Mutations of a nanobody directed at a PadR regulator domain

The surface covered by the nanobody consisted of helical segments and a connecting loop on the target, a transcription regulator PadR N-terminal domain-containing protein from Bacteroidota. All structures and binding outcomes described here were computed, and none was tested by experiment.

Target sequence: MSEYSLGSLEETILVIVLMKEESYGVEIAKVYENHVKQSISLPAIHIVLKRLEKKGLVKSSFGEPTPERGGKRKKYYQGTPAGYRIAQELQQRRSEMWSLVPKTSLQYGLI

Starting nanobody sequence: EVQLVESGGGVVQPGGSLRLSCVASRIISRDSAMAWYRQTPGNQRDWLATILYSGDTYYADSVKGRFTVSRDNAKNTVYLQMNSLRPEDTALYYCRDEIDDYWGQGTLVTVSS

Residues were numbered sequentially along each chain, without an antibody numbering scheme. At the start, nanobody framework residues Y37, Q44, R45, W47 and W103 met target E33 and the loop from K37 to S41. The complementarity-determining regions (CDRs) reached target Y32, the same loop and the helix bearing P43, A44, I47 and R51. All mutations were in the nanobody, and each variant was compared with the baseline, the best design up to that point.

1. D101Y, in CDR3, was predicted to weaken binding greatly. The aspartate had made no consistent contact with the target, and the tyrosine variant could not be placed reliably. The contacts did not explain the loss, and the starting design remained the baseline.

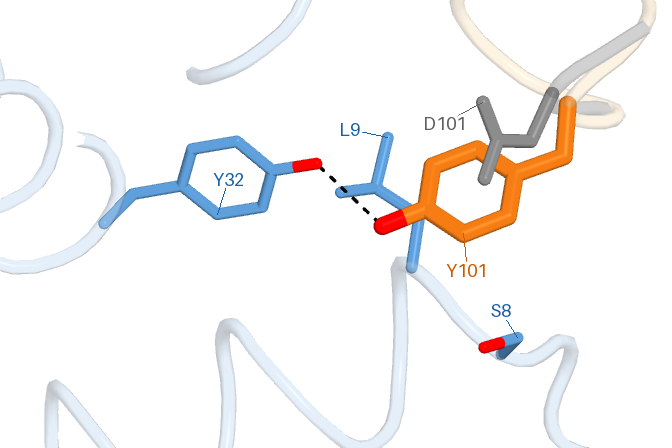
D101Y near target S8, L9 and Y32, with the old side chain in gray, the new one in orange and target residues in blue. Here and below, any dashes link polar atoms that lie close in one sampled model; the text goes by what most predictions agree on, which may be fewer bonds.

2. L52F in CDR2 and E98I in CDR3 were together predicted to be highly damaging. L52 had only grazed target P43 and I47, whereas E98 had lain against target A44 and hydrogen-bonded to both the side chain and backbone of S41. No dependable complex emerged. An isoleucine side chain cannot form those bonds, a plausible cause, although the larger phenylalanine may have contributed.

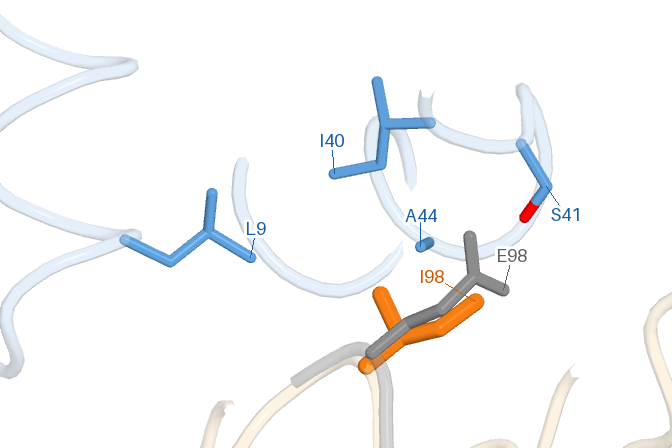
E98I with target L9, I40, S41 and A44, the variant superimposed on the earlier design's pose.

3. With Y58E in CDR2 and D100W in CDR3, predicted binding was much weaker. Y58 had rested on target P43, while D100 had no regular partner, and the variant's position on the target was uncertain. Glutamate is a poor substitute for an aromatic ring against proline, but its effect could not be separated from that of the bulky tryptophan.

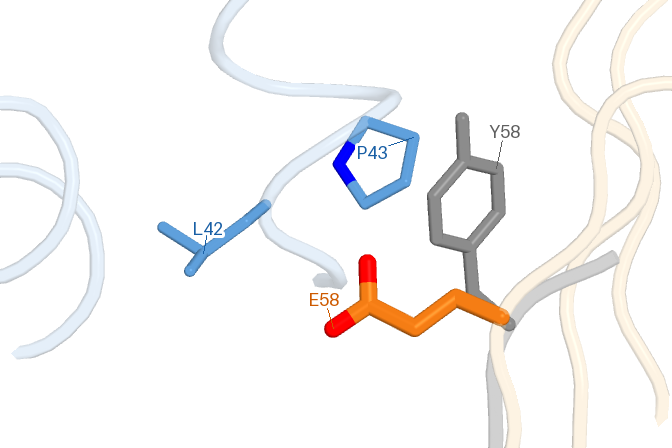
Y58E beside target L42 and P43.

4. The CDR3 pair R96G and I99N was computed to be strongly unfavorable. R96 had hydrogen-bonded to target Y32 and the backbone of S39, and I99 had covered target A44 and I47. The variant found no convincing placement. A polar amide on that nonpolar patch, the lost hydrogen bonds or the flexibility of glycine could each have been responsible.

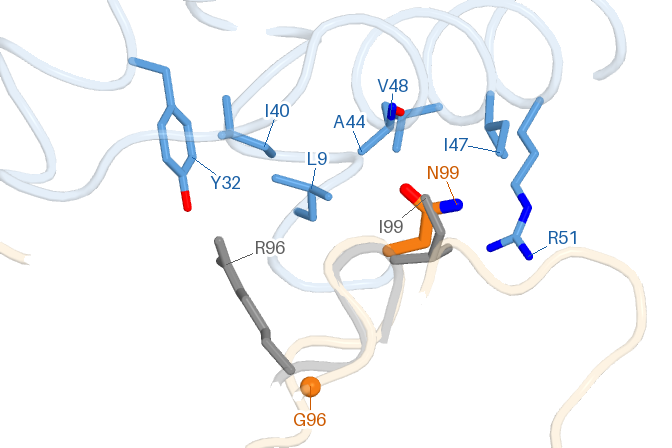
I99N and R96G, overlaid on the earlier design's pose, with target Y32, A44, I47 and their neighbors.

5. L52S alone was predicted to be severely deleterious. Although this CDR2 leucine had only brushed target P43 and I47, the serine variant gave no reliable binding geometry. The result suggested that some nonpolar bulk mattered here, either to shield those residues or to support the CDR.

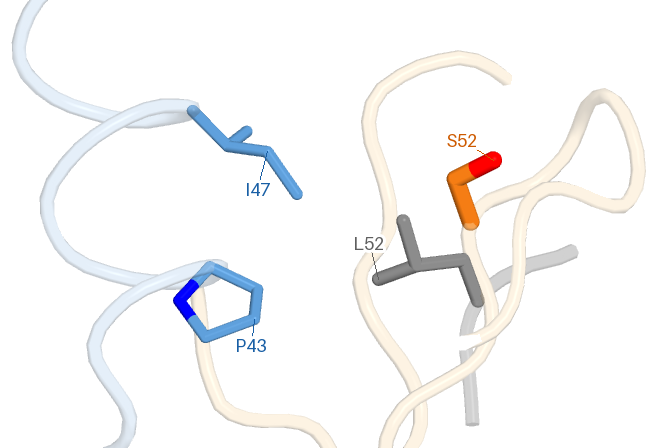
L52S next to target P43 and I47.

6. Y58V, also a single CDR2 mutation, was predicted to weaken binding sharply. The tyrosine had lain against target P43, and with valine the complex could not be modelled with confidence. Since valine is also hydrophobic, the reach or flat face of the ring was probably what counted. The baseline was still the starting design.

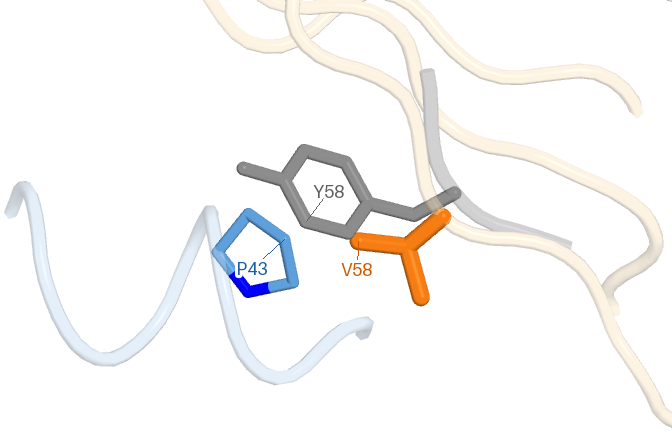
Y58V beside target P43.

7. The combination of D31Q and S32D in CDR1, Y53I in CDR2 and I99V in CDR3 was predicted to strengthen binding. Position 31 gave up its salt bridge to target R51, but D32 formed one and pressed against target I47, which the serine had scarcely reached. Nanobody D100 also paired with R51. V99 kept the isoleucine's contacts with target A44 and I47 and added V48 and R51, while position 53 stayed off the interface.

Elsewhere, nanobody R30 came near the like-charged R51, A33 lost its close contact with target A44, and R45 and R96 lost hydrogen bonds to target S39. Better charge pairing and a closer fit on the helix may have outweighed these costs, though no mutation could be credited alone. This variant became the baseline.

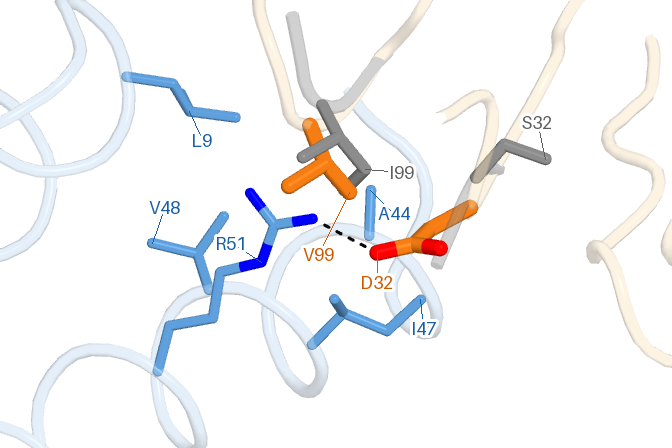
I99V and S32D with target L9, A44, I47, V48 and R51.

8. Q31I in CDR1 together with R96S in CDR3 was predicted to be advantageous. Neither residue at position 31 engaged the target consistently, and S96 gave up the arginine's hydrogen bond to target Y32. Nanobody Y37 gained contact with target Q38, R45 regained a backbone-to-backbone hydrogen bond with target S39, and R30 no longer approached target R51. Against this, nanobody T50 lost its hydrogen bond to target S41, and D46 came near the similarly charged target E33. The smaller serine may have let the framework settle onto the loop, but it was not tested alone. Both mutations were carried forward.

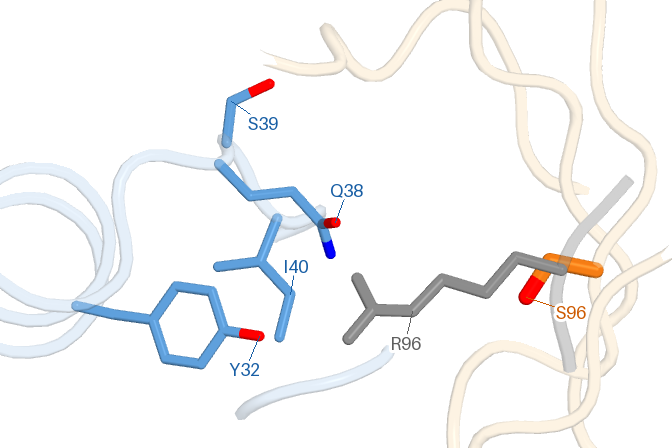
R96S with target Y32, Q38, S39 and I40.

9. T50H, in CDR2, was predicted to be very damaging. The threonine had been in only marginal contact with target S41, and the histidine variant lacked a credible placement. The imidazole ring was probably too large for the space beside the loop.

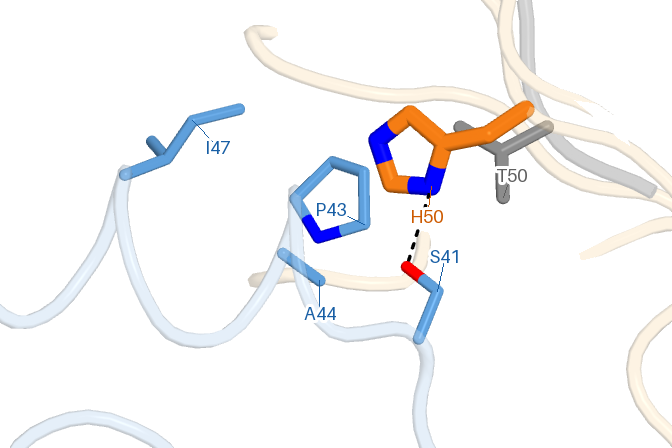
T50H with target S41, P43, A44 and I47.

10. The CDR2 mutations L52V and Y58F were jointly predicted to be neutral. L52 had by now been resting on target P43, whereas V52 only skimmed P43 and I47. F58 kept the ring contact with P43, and nanobody T50 recovered its hydrogen bond to target S41. The tyrosine hydroxyl thus appeared dispensable, and valine seemed to supply enough of the nonpolar bulk that serine had lacked. The baseline was unchanged.

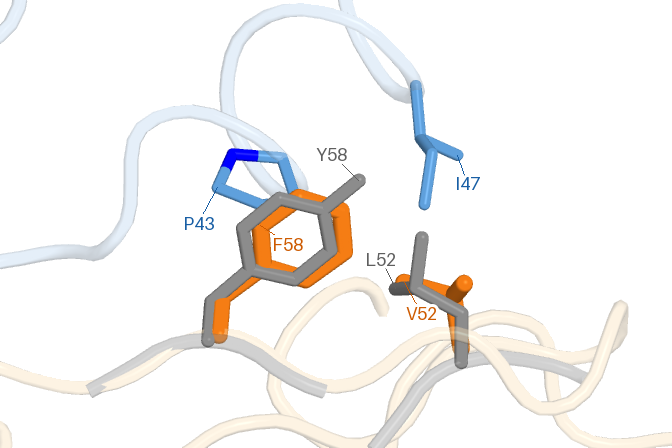
L52V and Y58F beside target P43 and I47.

11. With R30E and A33V in CDR1 and S96R and V99I in CDR3, predicted binding was far weaker. Position 30 had no lasting contact before or after. V33 lay against target A44 and I47, where alanine had just reached I47, and I99 retained target A44, I47 and R51. R96 only grazed target Y32, Q38 and S39. However, nanobody D32 lost contact with target I47, Y37 lost target Q38, and Q44 lost its hydrogen bond to target E33. The larger side chains may together have shifted the nanobody, and the variant was discarded.

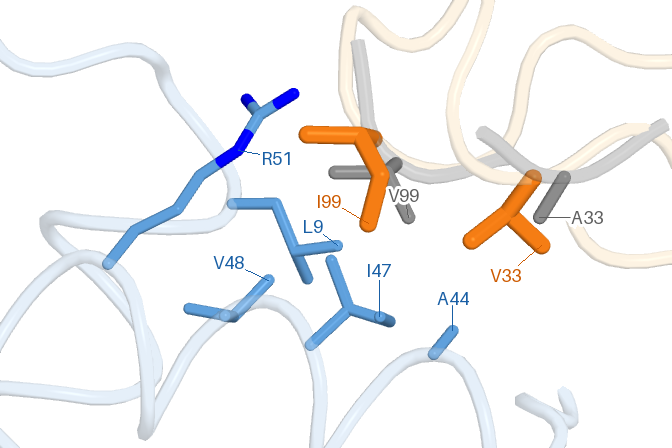
V99I and A33V with target L9, A44, I47, V48 and R51.

12. I31D in CDR1, Y58F in CDR2, and S96R and V99I in CDR3 were computed to be unfavorable as a set. D31 restored its salt bridge to target R51, R96 again hydrogen-bonded to target Y32 and the S39 backbone, and nanobody T50 bonded to target S41. F58 stayed on target P43. Yet I99 touched target A44 and I47 without reaching R51, nanobody D32 lost both I47 and its salt bridge, and Y37's side-chain packing moved from target Q38 to S39. This partial return to the starting arrangement, which was not kept, suggested that the recovered polar bonds did not repay those losses.

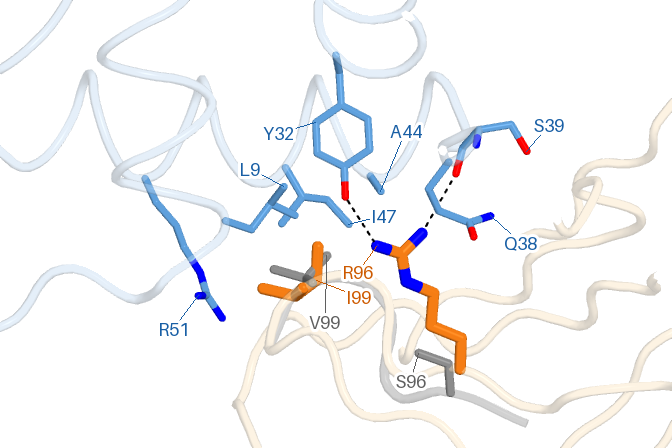
V99I and S96R with target Y32, Q38, S39, A44, I47 and R51.

13. D101Y, made on the current baseline, was predicted to be beneficial. The CDR3 aspartate had lightly touched target S8, and the tyrosine made similarly faint contacts with S8, L9, Y32 and Q38, which explained the gain only in part. The same mutation had been predicted to be highly damaging in variant 1, so its effect depended on the intervening changes. Replacing R96 with serine may have made room near target Y32, but this was not isolated. The variant became the baseline.

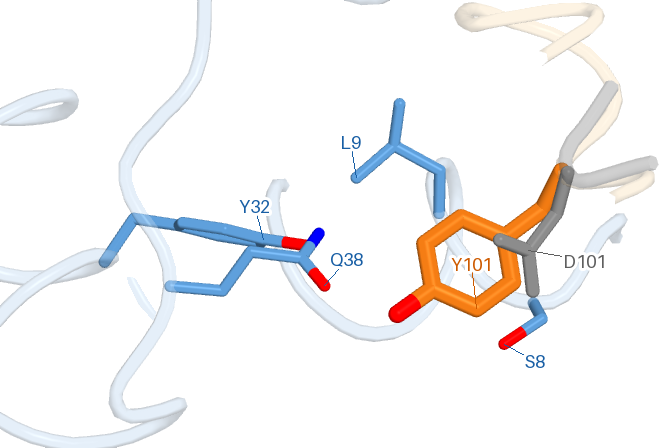
D101Y with target S8, L9, Y32 and Q38.

14. V99R and D100S, both in CDR3, were predicted to weaken binding drastically. V99 had sat against target A44, I47 and R51, and D100 had formed a salt bridge with R51. The variant had no well-defined position on the target. Adding a positive charge while removing a negative one beside an arginine was a likely cause, as was the loss of a compact nonpolar contact.

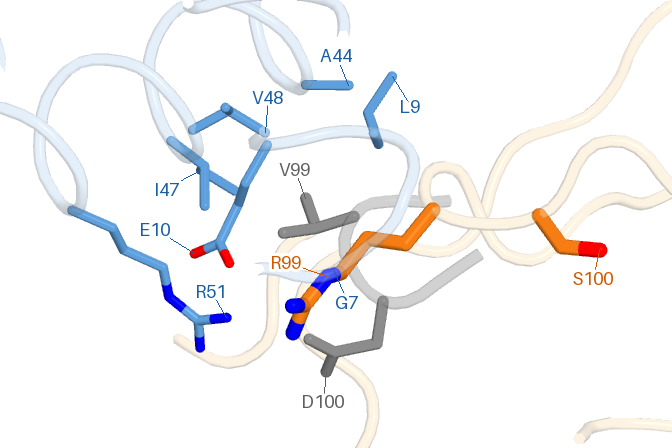
V99R and D100S with target A44, I47, R51 and nearby residues.

15. T50N, in CDR2, was predicted to be tolerated, leaving the outcome about the same. Asparagine hydrogen-bonded to target S41, which threonine had only brushed, but nanobody W47 lost its close fit against target S39 and I40. These changes may have cancelled out, and the baseline kept T50.

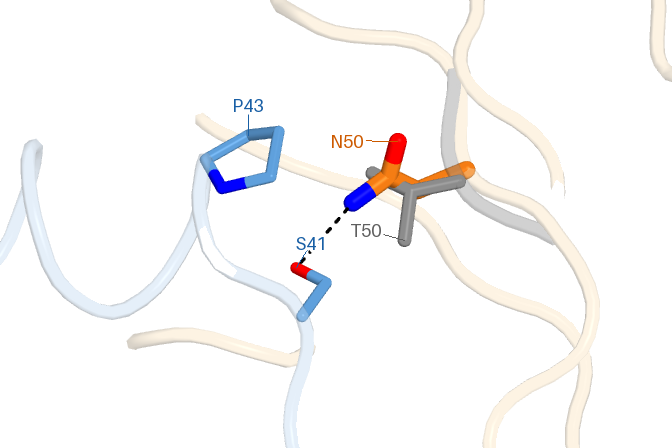
T50N beside target S41 and P43.

16. L52F and Y58A in CDR2, combined with E98G and V99F in CDR3, were predicted to be strongly deleterious. L52 and Y58 had both contacted target P43, E98 had hydrogen-bonded to target S41, and V99 had fitted against target A44, I47 and R51. No trustworthy complex was obtained. Removing the ring at 58 and the carboxylate at 98 while enlarging two other residues left several possible causes.

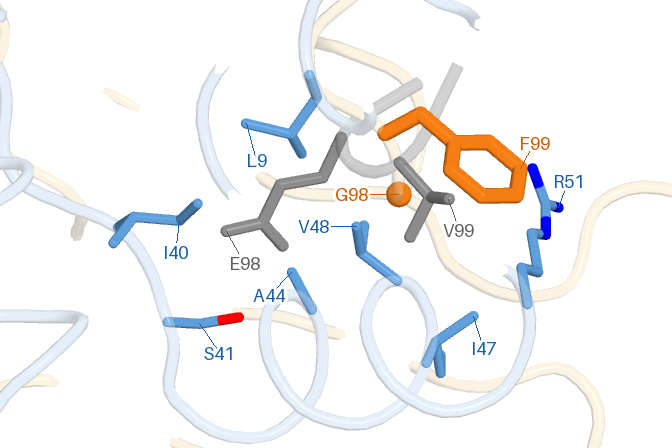
V99F and E98G, superimposed on the earlier design's pose, with target S41, A44, I47, R51 and their neighbors.

The best design overall was variant 13, which carried D31I, S32D, Y53I, R96S, I99V and D101Y. Its interface was modelled with confidence, and its predicted binding was far stronger than that of the starting design.

Final nanobody sequence: EVQLVESGGGVVQPGGSLRLSCVASRIISRIDAMAWYRQTPGNQRDWLATILISGDTYYADSVKGRFTVSRDNAKNTVYLQMNSLRPEDTALYYCSDEVDYYWGQGTLVTVSS

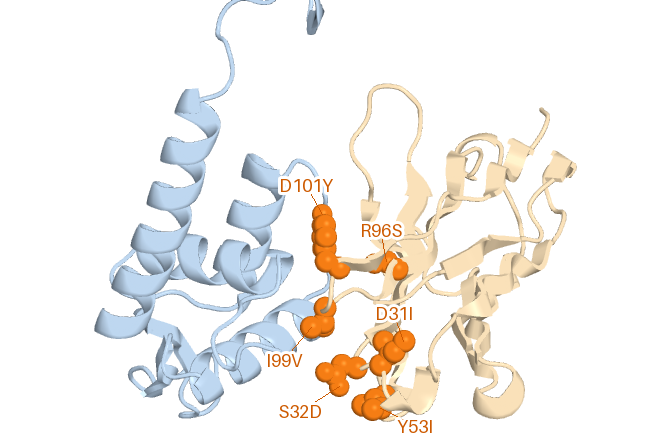
The final complex, with the target in pale blue, the nanobody in pale orange and side chains that differ from the start as orange spheres.

On the target helix, the predictions favored acidic nanobody residues at 32 and 100 to pair with R51, and a compact hydrophobic residue at 99, valine in the best design, over A44 and I47. Target P43 was best served by an aromatic ring at nanobody position 58 and an aliphatic side chain at 52. Along the target loop, they favored keeping nanobody E98 bonded to S41, with threonine or asparagine at 50. Framework residues Y37, Q44, R45, W47 and W103 held target E33 and K37 to S41, although none was mutated to test its importance. Serine at 96 and tyrosine at 101 belonged to the best combination, with the tyrosine favored only after the other changes.

The predictions argued most directly against histidine at 50, serine at 52 and valine at 58. On the less certain evidence of combined mutations, they also disfavored removing the carboxylate at 98 or 100, placing a polar, basic or aromatic residue at 99, and restoring arginine at 96 together with isoleucine at 99.